Substitutions in an antibody Fv against a bacterial FeoA domain protein

Target, whose residues carry no prefix: MRGYFMTLDKLEPGMSGKITVVHGEGLLRRRLLEMGLTPKTIVKVRKVAPMKDPIELYLRSYVLTIRKDDAAMIEVEVIDNGK

Starting Fv, with heavy (H:) and light (L:) chains each numbered sequentially: VH: QVQLVQSGAEVKKPGSSVKVSCKASGGSFSIYDYSWVRQAPGQGLEWMGWIYPEGGDTNYAQKFQGRVIITADESSNTAYMELNSLKSEDTAVYYCAKIREVDNDTDPFEFTNALNIWGQGTMVTVSS VL: DIVLTQTPLSLPVSLGDQASISCRSSQSLLLSDGNSYLHWYLQKPGQSPKLLIYKASNRASGVPDRFSGSGSGTDFTLKISRVEAEDLGVYFCSQGGFGPPITFGAGTKLELK

Predicted starting complex, target first:
């Protein structure tokens, strides 16, 4: 089965992805990596606020809230979430 | 049933380093965060940092940044915490801890770093 | 960092009393799913901490129903309906559901009068 790739901001609620590339440089990229958004990490989109930009993610055993612009810098391989 | 078994008590001199081990048995080692939490005599709990063994991602509390190194060895299911440049204020019991094990149908997020499984603690005494 | 403030710091009781311990968070722990991500631990003398309550009100496995947690957002309460000798020790609130760092309250010592 061939890979299905997109940026993290395009995942819909309930979908999961495995992080493949974190783009950007300097402090922004460092902050994304320090939040735990690292290659090979699996994330699951919990909720996307319609009028607000933030995306809520499950990551390991905690939740992150990130802006769509930051999520657009993160490439993921879509995983069948079975839900 | 998962257990975290820590290395034995240590007595250290100021300026030296200590490395405490935390061996996990009976579970999946690589896919959980392993936290290190210390407690000075008569004091509260202080989170030092954690490691996610798969890929080695670490995060350290600001107070310990630059002095603490947390590592994991997947072949032995063991996490380690090394604290450098020891001072008398570092005298404490050091714990490793993690969330409960989950089966394949339960997200680890359900427990939200509610630390259910604790090691027995390792007393580190720093005195001249 | 999210600061957790516990009151009281010391709570003298008689066995059989009802006890109530407060934890206040510097930031809301409420997520859009309606859950508040605040946990409670008991540390008995000479032992490792043990999880009592997770996500404000859920008892961990094996925890007696005389322990109950309540609250939402920034204000949380742990209640013990009828204190037993085995309940003596230090109670900590904690949070870790929003990534690192994990933080703890300063603790509340439950002790005999």
């Amino acid at each position: 089965m061939r890979g299905y790739f997109m940026t993290l901001d395009k995942l819909e609620p309930g979908m999961s992805g495995k992080i493949t590339v974190v783009h950007g440089e300097g402090l922004l990229r460092r902050r994304l990596l320090e939040m735990g958004l690292t290659p090979k990490t699996i994330v699951k989109v919990r909720k996307v606020a319609p009028m607000k930009d933030p995306i809520e993610l499950y990551l390991r055993s905690y939740v992150l809230t990130i802006r769509k612009d930051d999520a657009a810098m993160i490439e993921v391989e879509v995983i069948d979430n079975g839900k | 049933q998962v257990q975290l078994v820590q290395s034995g008590a240590e007595v250290k001199k100021p300026g030296s380093s200590v490395k405490v081990s935390c061996k996990a048995s009976g579970g999946s080692f690589s896919i959980y965060d392993y936290s290190w939490v210390r407690q000075a005599p008569g004091q509260g709990l202080e989170w030092m940092g954690w490691i996610y063994p798969e890929g080695g991602d670490t995060n350290y509390a600001q107070k310990f940044q630059g002095r603490v190194i947390i590592t994991a060895d997947e072949s032995s299911n063991t996490a380690y915490m090394e604290l450098n440049s020891l001072k008398s204020e570092d005298t404490a019991v050091y714990y490793c801890a993690k969330i409960r094990e989950v089966d394949n149908d339960t997200d680890p997020f359900e427990f939200t770093n509610a630390l259910n499984i604790w090691g027995q603690g390792t007393m580190v005494t720093v005195s001249s | 960092d999210i600061v957790l403030t516990q009151t009281p710091l010391s709570l003298p009781v008689s066995l059989g009393d009802q006890a109530s311990i407060s934890c206040r968070s510097s930031q809301s722990l409420l997520l859009s799913d309606g859950n508040s991500y605040l946990h409670w631990y008991l540390q008995k003398p000479g032992q490792s901490p043990k999880l009592l309550i997770y996500k404000a009100s859920n008892r961990a496995s094996g925890v007696p129903d005389r322990f109950s947690g309540s609250g939402s957002g920034t204000d949380f309460t742990l209640k013990i309906s009828r204190v037993e000798a085995e309940d003596l020790g230090v109670y900590f609130c904690s949070q870790g559901g929003f990534g690192p760092p994990i933080t703890f309250g300063a603790g509340t010592k439950l002790e005999l009068k």

All structures here, and all calls on whether binding rises, falls or holds, are computed rather than measured.

1. The first candidate combines H:Phe109Tyr and L:Tyr37Met. H:Phe109, in CDR-H3, rests on Tyr58 and shares a backbone hydrogen bond with Arg60, while L:Tyr37 in CDR-L1 only grazes Val63. What the pair does, basically, is leave predicted binding about as it was. The new tyrosine lies against Ile42 and Ile79, and the methionine finds no steady partner, so one set of contacts may simply replace another. The starting design stays.

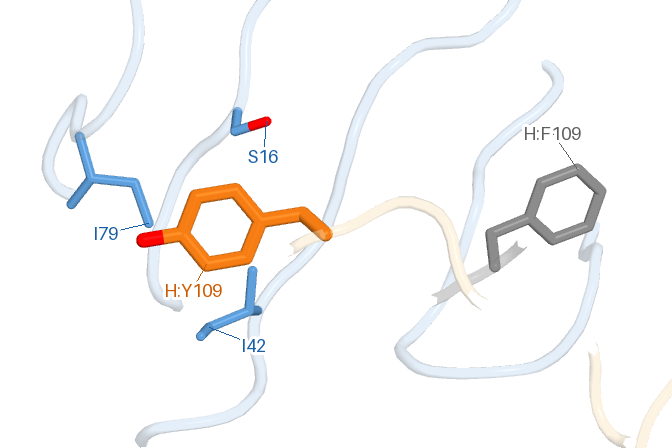
H:Phe109Tyr near Ser16, Ile42 and Ile79, with the old side chain gray, the new one orange and target residues blue, as in all close-ups. Here and below, any dashes link polar atoms that lie close in one sampled model; the text follows the consensus of the predictions, so the two can differ.

2. Next are H:Asp57Thr and L:Leu31Tyr. The CDR-H2 aspartate forms a salt bridge with Arg60, and the CDR-L1 leucine sits against Arg46 and Val63. Looking at these two, the predicted binding verdict is unfavorable, so neither is kept. The model gives no reliable pose, but threonine cannot supply the charge, and tyrosine may fit the leucine's spot poorly.

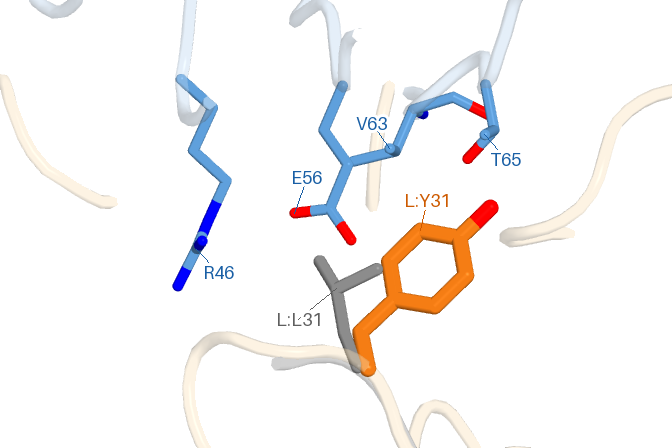
L:Leu31Tyr overlaid beside Arg46, Glu56, Val63 and Thr65.

3. H:Tyr52Phe changes a CDR-H2 ring lying against Arg60, and L:Gly99Asn a CDR-L3 residue that brushes Tyr62 and Val63. When they are introduced, the modelled complex is weaker, and both are dropped. With the binder's placement uncertain, either the missing hydroxyl or the added bulk could be responsible.

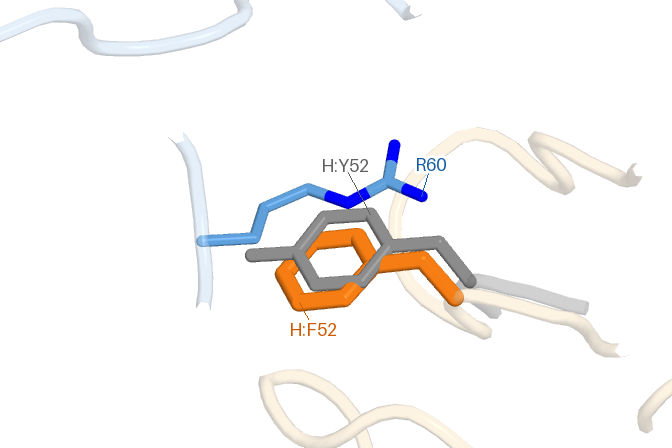
H:Tyr52Phe overlaid beside Arg60.

4. H:Ile99Met and H:Phe109Trp both alter CDR-H3, where the isoleucine contacts Ser61 and the phenylalanine meets Tyr58 and the Arg60 backbone. They may render the binder less potent than the best design so far, the prediction says, and are set aside. No dependable pose emerges. Position 109 seemed to tolerate tyrosine, but tryptophan may be too large, or flexible methionine may brace Ser61 less well.

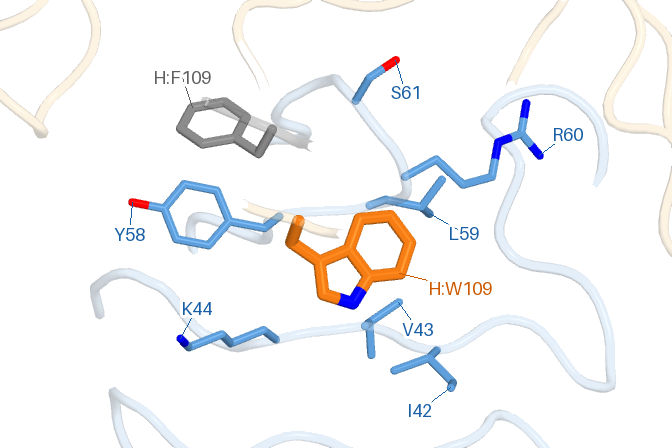
H:Phe109Trp overlaid on the target around Lys44, Tyr58, Arg60 and Ser61.

5. H:Ile99Tyr revisits the Ser61 contact, alongside L:Asp33Asn at a CDR-L1 residue salt-bridged to Arg46. What happens to predicted binding is that it goes down, so the starting design holds. The model cannot place this candidate confidently. Asparagine keeps the aspartate's shape without its charge, a plausible cost, though the ring at H:99 could also be too bulky.

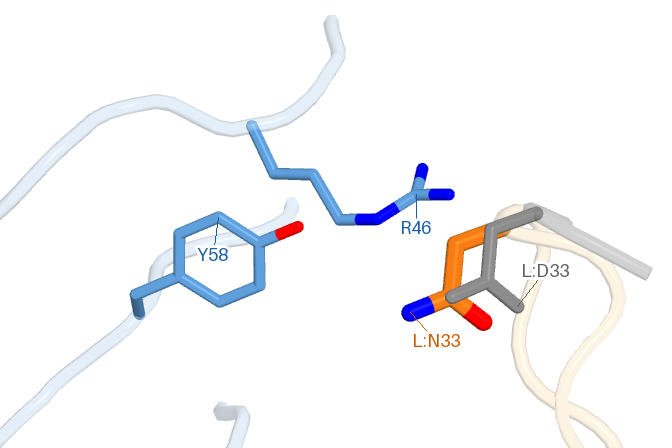
L:Asp33Asn overlaid beside Arg46 and Tyr58.

6. This candidate carries H:Asn113Leu and L:Tyr37Ile. The CDR-H3 asparagine hydrogen-bonds to Ser61, including backbone to backbone, and the tyrosine skims Val63. What they do, basically, is boost predicted binding, making this the best design so far. H:Leu113 settles against Tyr58, while L:Ile37 remains marginal. H:Asp33 gains packing and a backbone-directed hydrogen bond at Ser61, and H:Trp50 also reaches that serine, although L:Ser32 loses its bond to Arg46. Covering an aromatic ring with leucine while neighbors look after Ser61 seems a good trade, but neither substitution is tested alone.

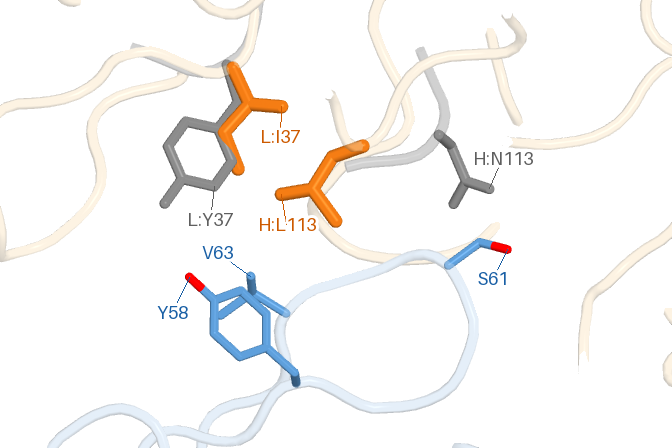
H:Asn113Leu and L:Tyr37Ile with Tyr58, Ser61 and Val63.

7. H:Asp57Glu lengthens an acid paired with Arg60, and L:Gly99Val adds a branched side chain at the edge of Tyr62. Looking at this pair, the computed verdict is strongly unfavorable, and it is discarded. There is no trustworthy pose. Since the charge is preserved, the likelier problems are the acid's reach or a lack of room at the glycine.

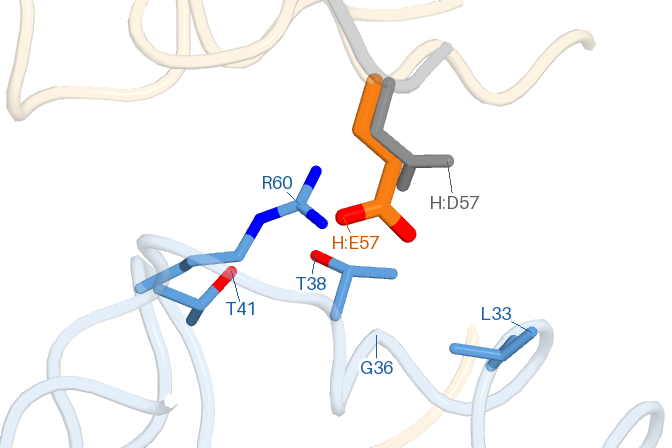
H:Asp57Glu overlaid near Thr38, Thr41 and Arg60.

8. H:Asp33Asn comes with L:Leu31Asp. H:Asp33, in CDR-H1, salt-bridges Arg60 and hydrogen-bonds to Ser61, and the leucine covers Arg46 and Val63. When both are introduced, the predicted complex is much weaker, and neither goes forward. The pose is unresolved, but neutralizing such a well-connected acid while removing a hydrophobic contact could undermine both chains' hold.

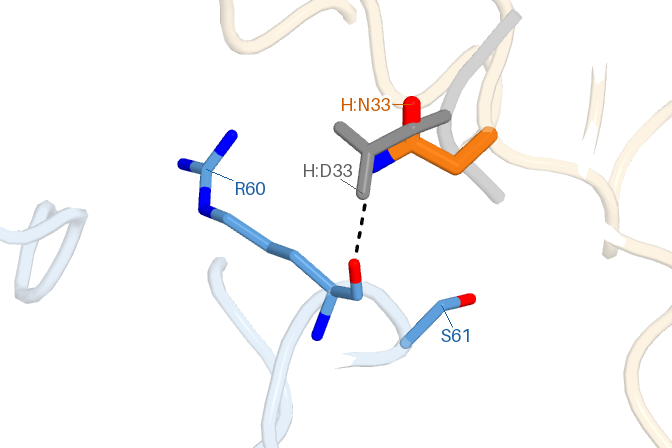
H:Asp33Asn with Arg60 and Ser61.

9. Here H:Tyr52Phe is paired with L:Leu31Asp. The tyrosine currently touches Thr41 and Arg60, and the leucine Arg46 and Val63. By prediction, they may render the binder less potent than the best design so far, which stays. H:Phe52 keeps both contacts and adds Lys40. L:Asp31 forms a salt bridge with Arg46 but leaves Val63, and L:Asp33 gains one with Lys47. Extra ion pairs, which must compete with water, apparently do not repay the lost leucine packing or hydroxyl. The steeper fall in candidate 8, which shares L:Leu31Asp, suggests that H:Asp33Asn costs more than H:Tyr52Phe.

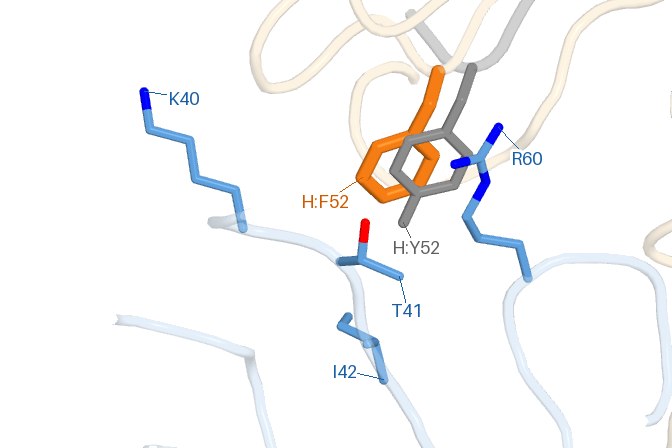
H:Tyr52Phe with Lys40, Thr41, Ile42 and Arg60.

10. H:Asp105Tyr in CDR-H3 and L:Ile102Arg in CDR-L3 replace residues with no steady hold on the target. What happens to modelled binding is that it goes up, and both are carried forward. L:Arg102 hydrogen-bonds to the Ser61 backbone, H:Tyr105 has no consistent partner in this model, and H:Trp50 slips off Ser61. The arginine's long reach is one plausible explanation, and removing an acid from the loop may also matter.

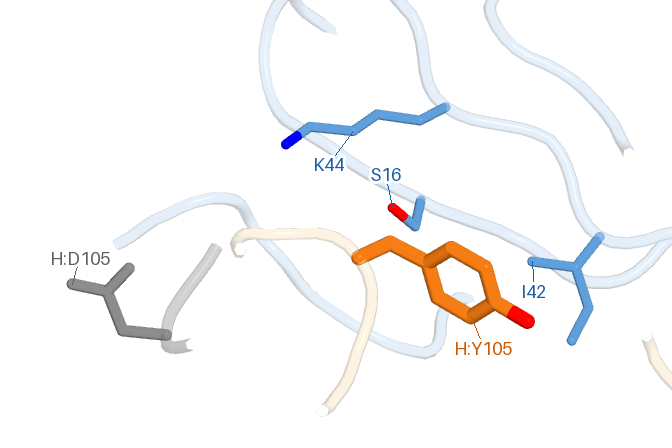
H:Asp105Tyr near Ser16, Ile42 and Lys44.

11. H:Ile31Arg changes a CDR-H1 residue resting on Ile42, and L:Lys55Tyr a CDR-L2 residue without a stable target contact. What these do, basically, is raise predicted binding, so both join the best design so far. H:Arg31 still lies on Ile42 and L:Tyr55 stays unengaged, while H:Tyr52 loses its packing on Thr41 and H:Glu54 its salt bridge with Lys18. The contacts do not explain the gain.

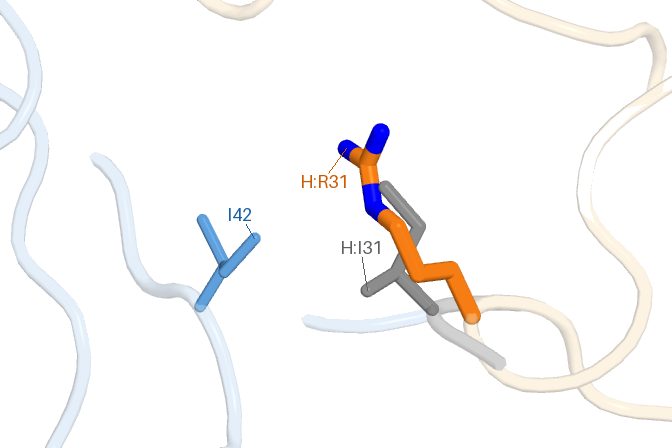
H:Ile31Arg with Ile42.

12. H:Tyr52Phe, at the ring against Arg60, is now combined with L:Gly99Ala, at the fringe of Tyr62. Looking at these, the predicted verdict is heavily unfavorable, and they are left behind. No convincing pose is found. H:Phe52 was compatible with a pose in candidate 9, which casts suspicion on the alanine, though the backgrounds differ.

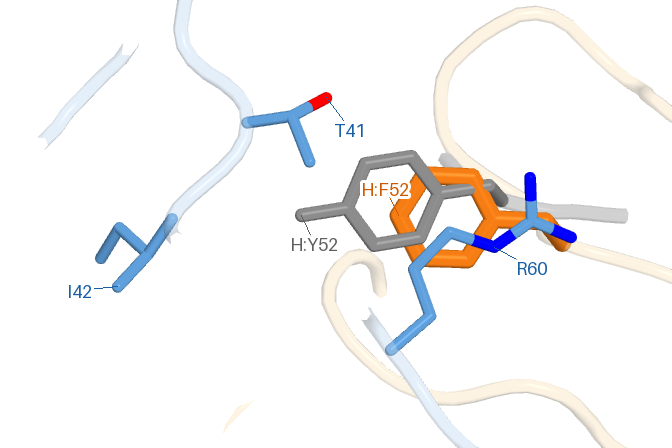
H:Tyr52Phe with Thr41, Ile42 and Arg60.

13. H:Tyr52Met removes the ring on Arg60 altogether, again with L:Gly99Ala beside Tyr62. When they are introduced, the computed complex is far weaker, so the best design so far is unchanged. Placement is again unreliable. The shared alanine suggests that L:99 needs glycine's small size or backbone freedom, but both candidates also give up the tyrosine.

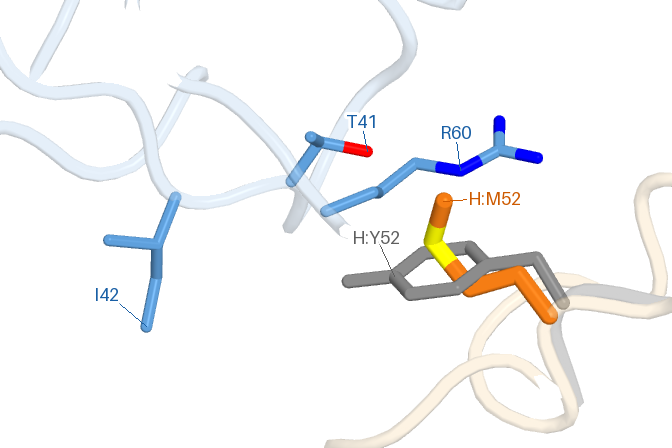
H:Tyr52Met overlaid near Thr41, Ile42 and Arg60.

14. H:Asp107Glu and L:Phe98Arg act at the rim. The CDR-H3 aspartate, salt-bridged to Lys44 at the start, now only grazes it, and the CDR-L3 phenylalanine brushes Tyr62 and Val63. They may leave the binder about as potent as the best design so far, according to the model, and are not adopted. H:Glu107 has no lasting contact and L:Arg98 brushes the same two residues, so both positions probably contribute little.

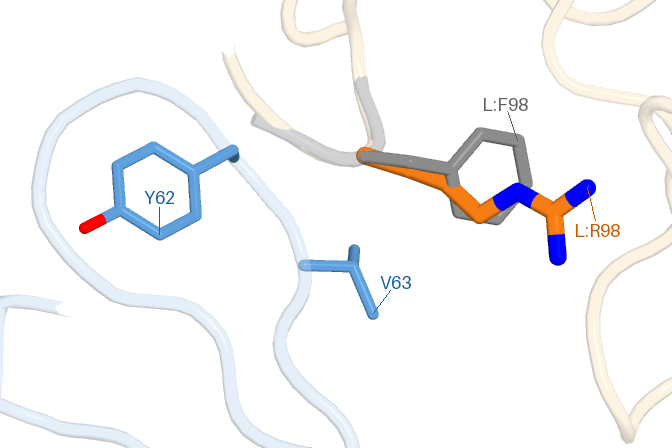
L:Phe98Arg with Tyr62 and Val63.

15. H:Pro108His and H:Phe111Tyr are both in CDR-H3, where the proline lightly touches Lys44 and Tyr58 and the phenylalanine lies on Tyr58. What happens to predicted binding is that it rises, and both are kept. H:His108 hydrogen-bonds to Tyr58, and H:Tyr111 spans Tyr58 and Lys44, while a contact that H:Tyr105 had picked up with Ile42 disappears. Rings with polar groups seem to suit this partly polar patch, though the two contributions cannot be separated.

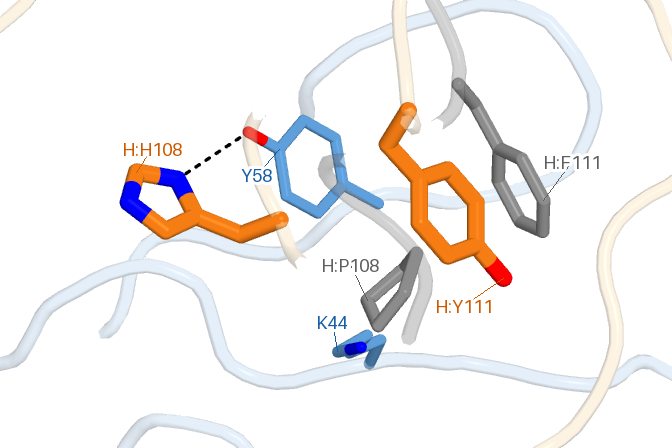
H:Pro108His and H:Phe111Tyr with Lys44 and Tyr58.

16. H:Tyr105Asp restores the original residue and comes with H:Leu113Pro. By now the tyrosine lies on Asn81 and hydrogen-bonds to the backbones of Asn81 and Gly82, and the leucine contacts Tyr58, Ser61 and Tyr62. What the pair does, basically, is reduce expected binding, so it is dropped. The aspartate holds nothing steadily, and the proline leaves Tyr58 and only skims Ser61 and Tyr62. Both probably lack the reach of the residues they replace.

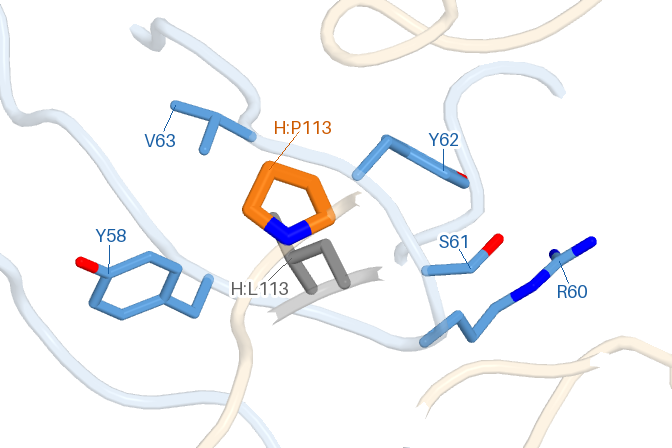
H:Leu113Pro near Tyr58, Ser61 and Tyr62.

17. H:Asp57Pro replaces the acid bridging to Arg60, and L:Leu31Ile reshapes the side chain on Arg46 and Val63. Looking at them, the modelled verdict is unfavorable, and neither is retained. The proline just brushes Thr38 and Arg60, and the isoleucine just brushes Arg46. H:Tyr52 swaps a hydrogen bond to Thr41 for packing, and L:Ser32 loses a backbone hydrogen bond with Lys47. The missing salt bridge and the poorer fit of a differently branched side chain are both likely costs.

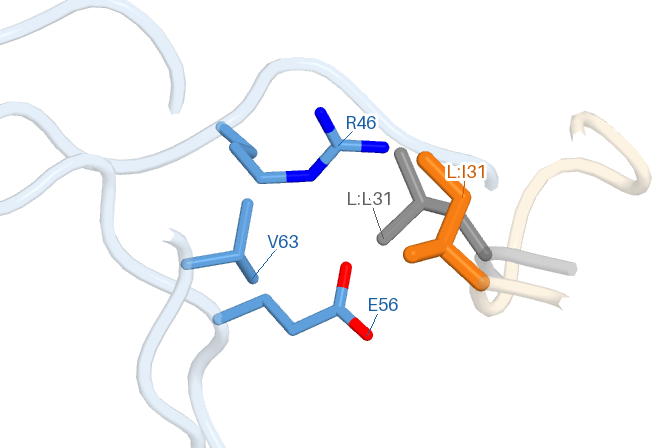
L:Leu31Ile with Arg46, Glu56 and Val63.

18. H:Tyr111Leu takes away the ring on Lys44 and Tyr58, and L:Gly99Thr adds a side chain where glycine grazes Tyr62. When these are introduced, the predicted complex is much weaker, and they are not kept. The leucine holds only Tyr58, and the threonine has no steady contact. The H:Tyr52 bond to Thr41 and the L:Ser32 bond to Lys47 also go, hinting at a wider shift in fit.

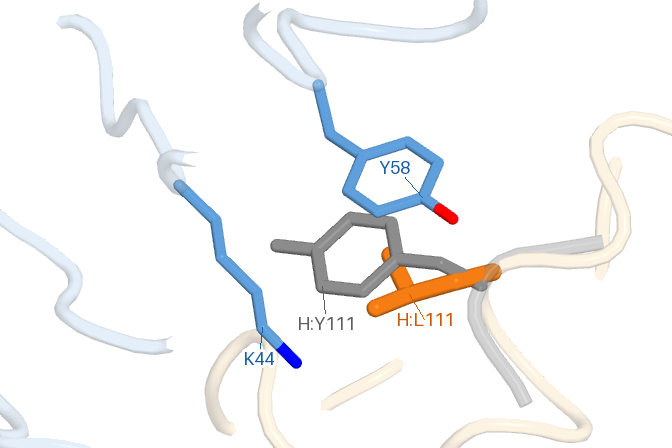
H:Tyr111Leu with Lys44 and Tyr58.

The best design overall is candidate 15, carrying H:Ile31Arg, H:Asp105Tyr, H:Pro108His, H:Phe111Tyr, H:Asn113Leu, L:Tyr37Ile, L:Lys55Tyr and L:Ile102Arg. It is predicted to bind far better than the starting design, with moderate confidence in the modelled interface.

Its sequence: VH: QVQLVQSGAEVKKPGSSVKVSCKASGGSFSRYDYSWVRQAPGQGLEWMGWIYPEGGDTNYAQKFQGRVIITADESSNTAYMELNSLKSEDTAVYYCAKIREVDNYTDHFEYTLALNIWGQGTMVTVSS VL: DIVLTQTPLSLPVSLGDQASISCRSSQSLLLSDGNSILHWYLQKPGQSPKLLIYYASNRASGVPDRFSGSGSGTDFTLKISRVEAEDLGVYFCSQGGFGPPRTFGAGTKLELK

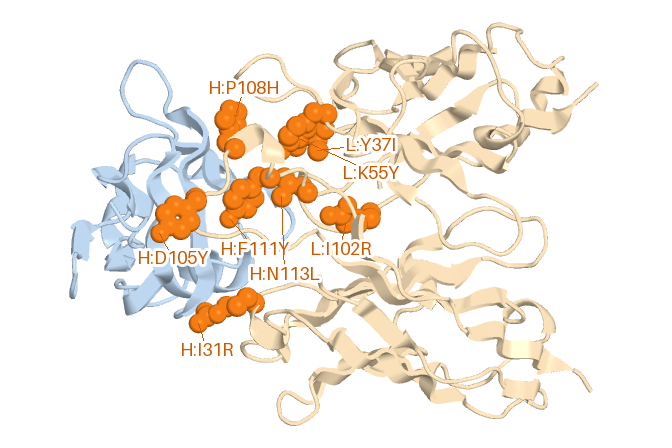
The whole final complex, with the target pale blue, the binder pale orange and side chains that differ from the start as orange spheres.

So what does this target want? The predictions favor a binder built around the stretch from Tyr58 to Val63. Arg60 takes short acids at H:33 and H:57 and a tyrosine at H:52. Ser61 takes hydrogen bonds from H:Asp33 and L:Arg102, plus packing from H:Ile99. Tyr58 favors leucine at H:113, a hydrogen-bonding histidine at H:108 and a tyrosine at H:111 that also reaches Lys44. H:Trp50 covers Tyr62, L:Gly97 pairs with the Val63 backbone, and Arg46 is best met by leucine at L:31 and an acid at L:33. At the edge, H:Tyr105 reaches Asn81 and Gly82.

The predictions argue against neutralizing those acids, replacing H:Tyr52 or L:Leu31, swapping H:Ile99 for methionine or tyrosine, putting proline at H:113, and especially adding a side chain at L:Gly99, while H:107 and L:98 look tolerant. Every candidate changes two residues, so each single-position preference remains an inference.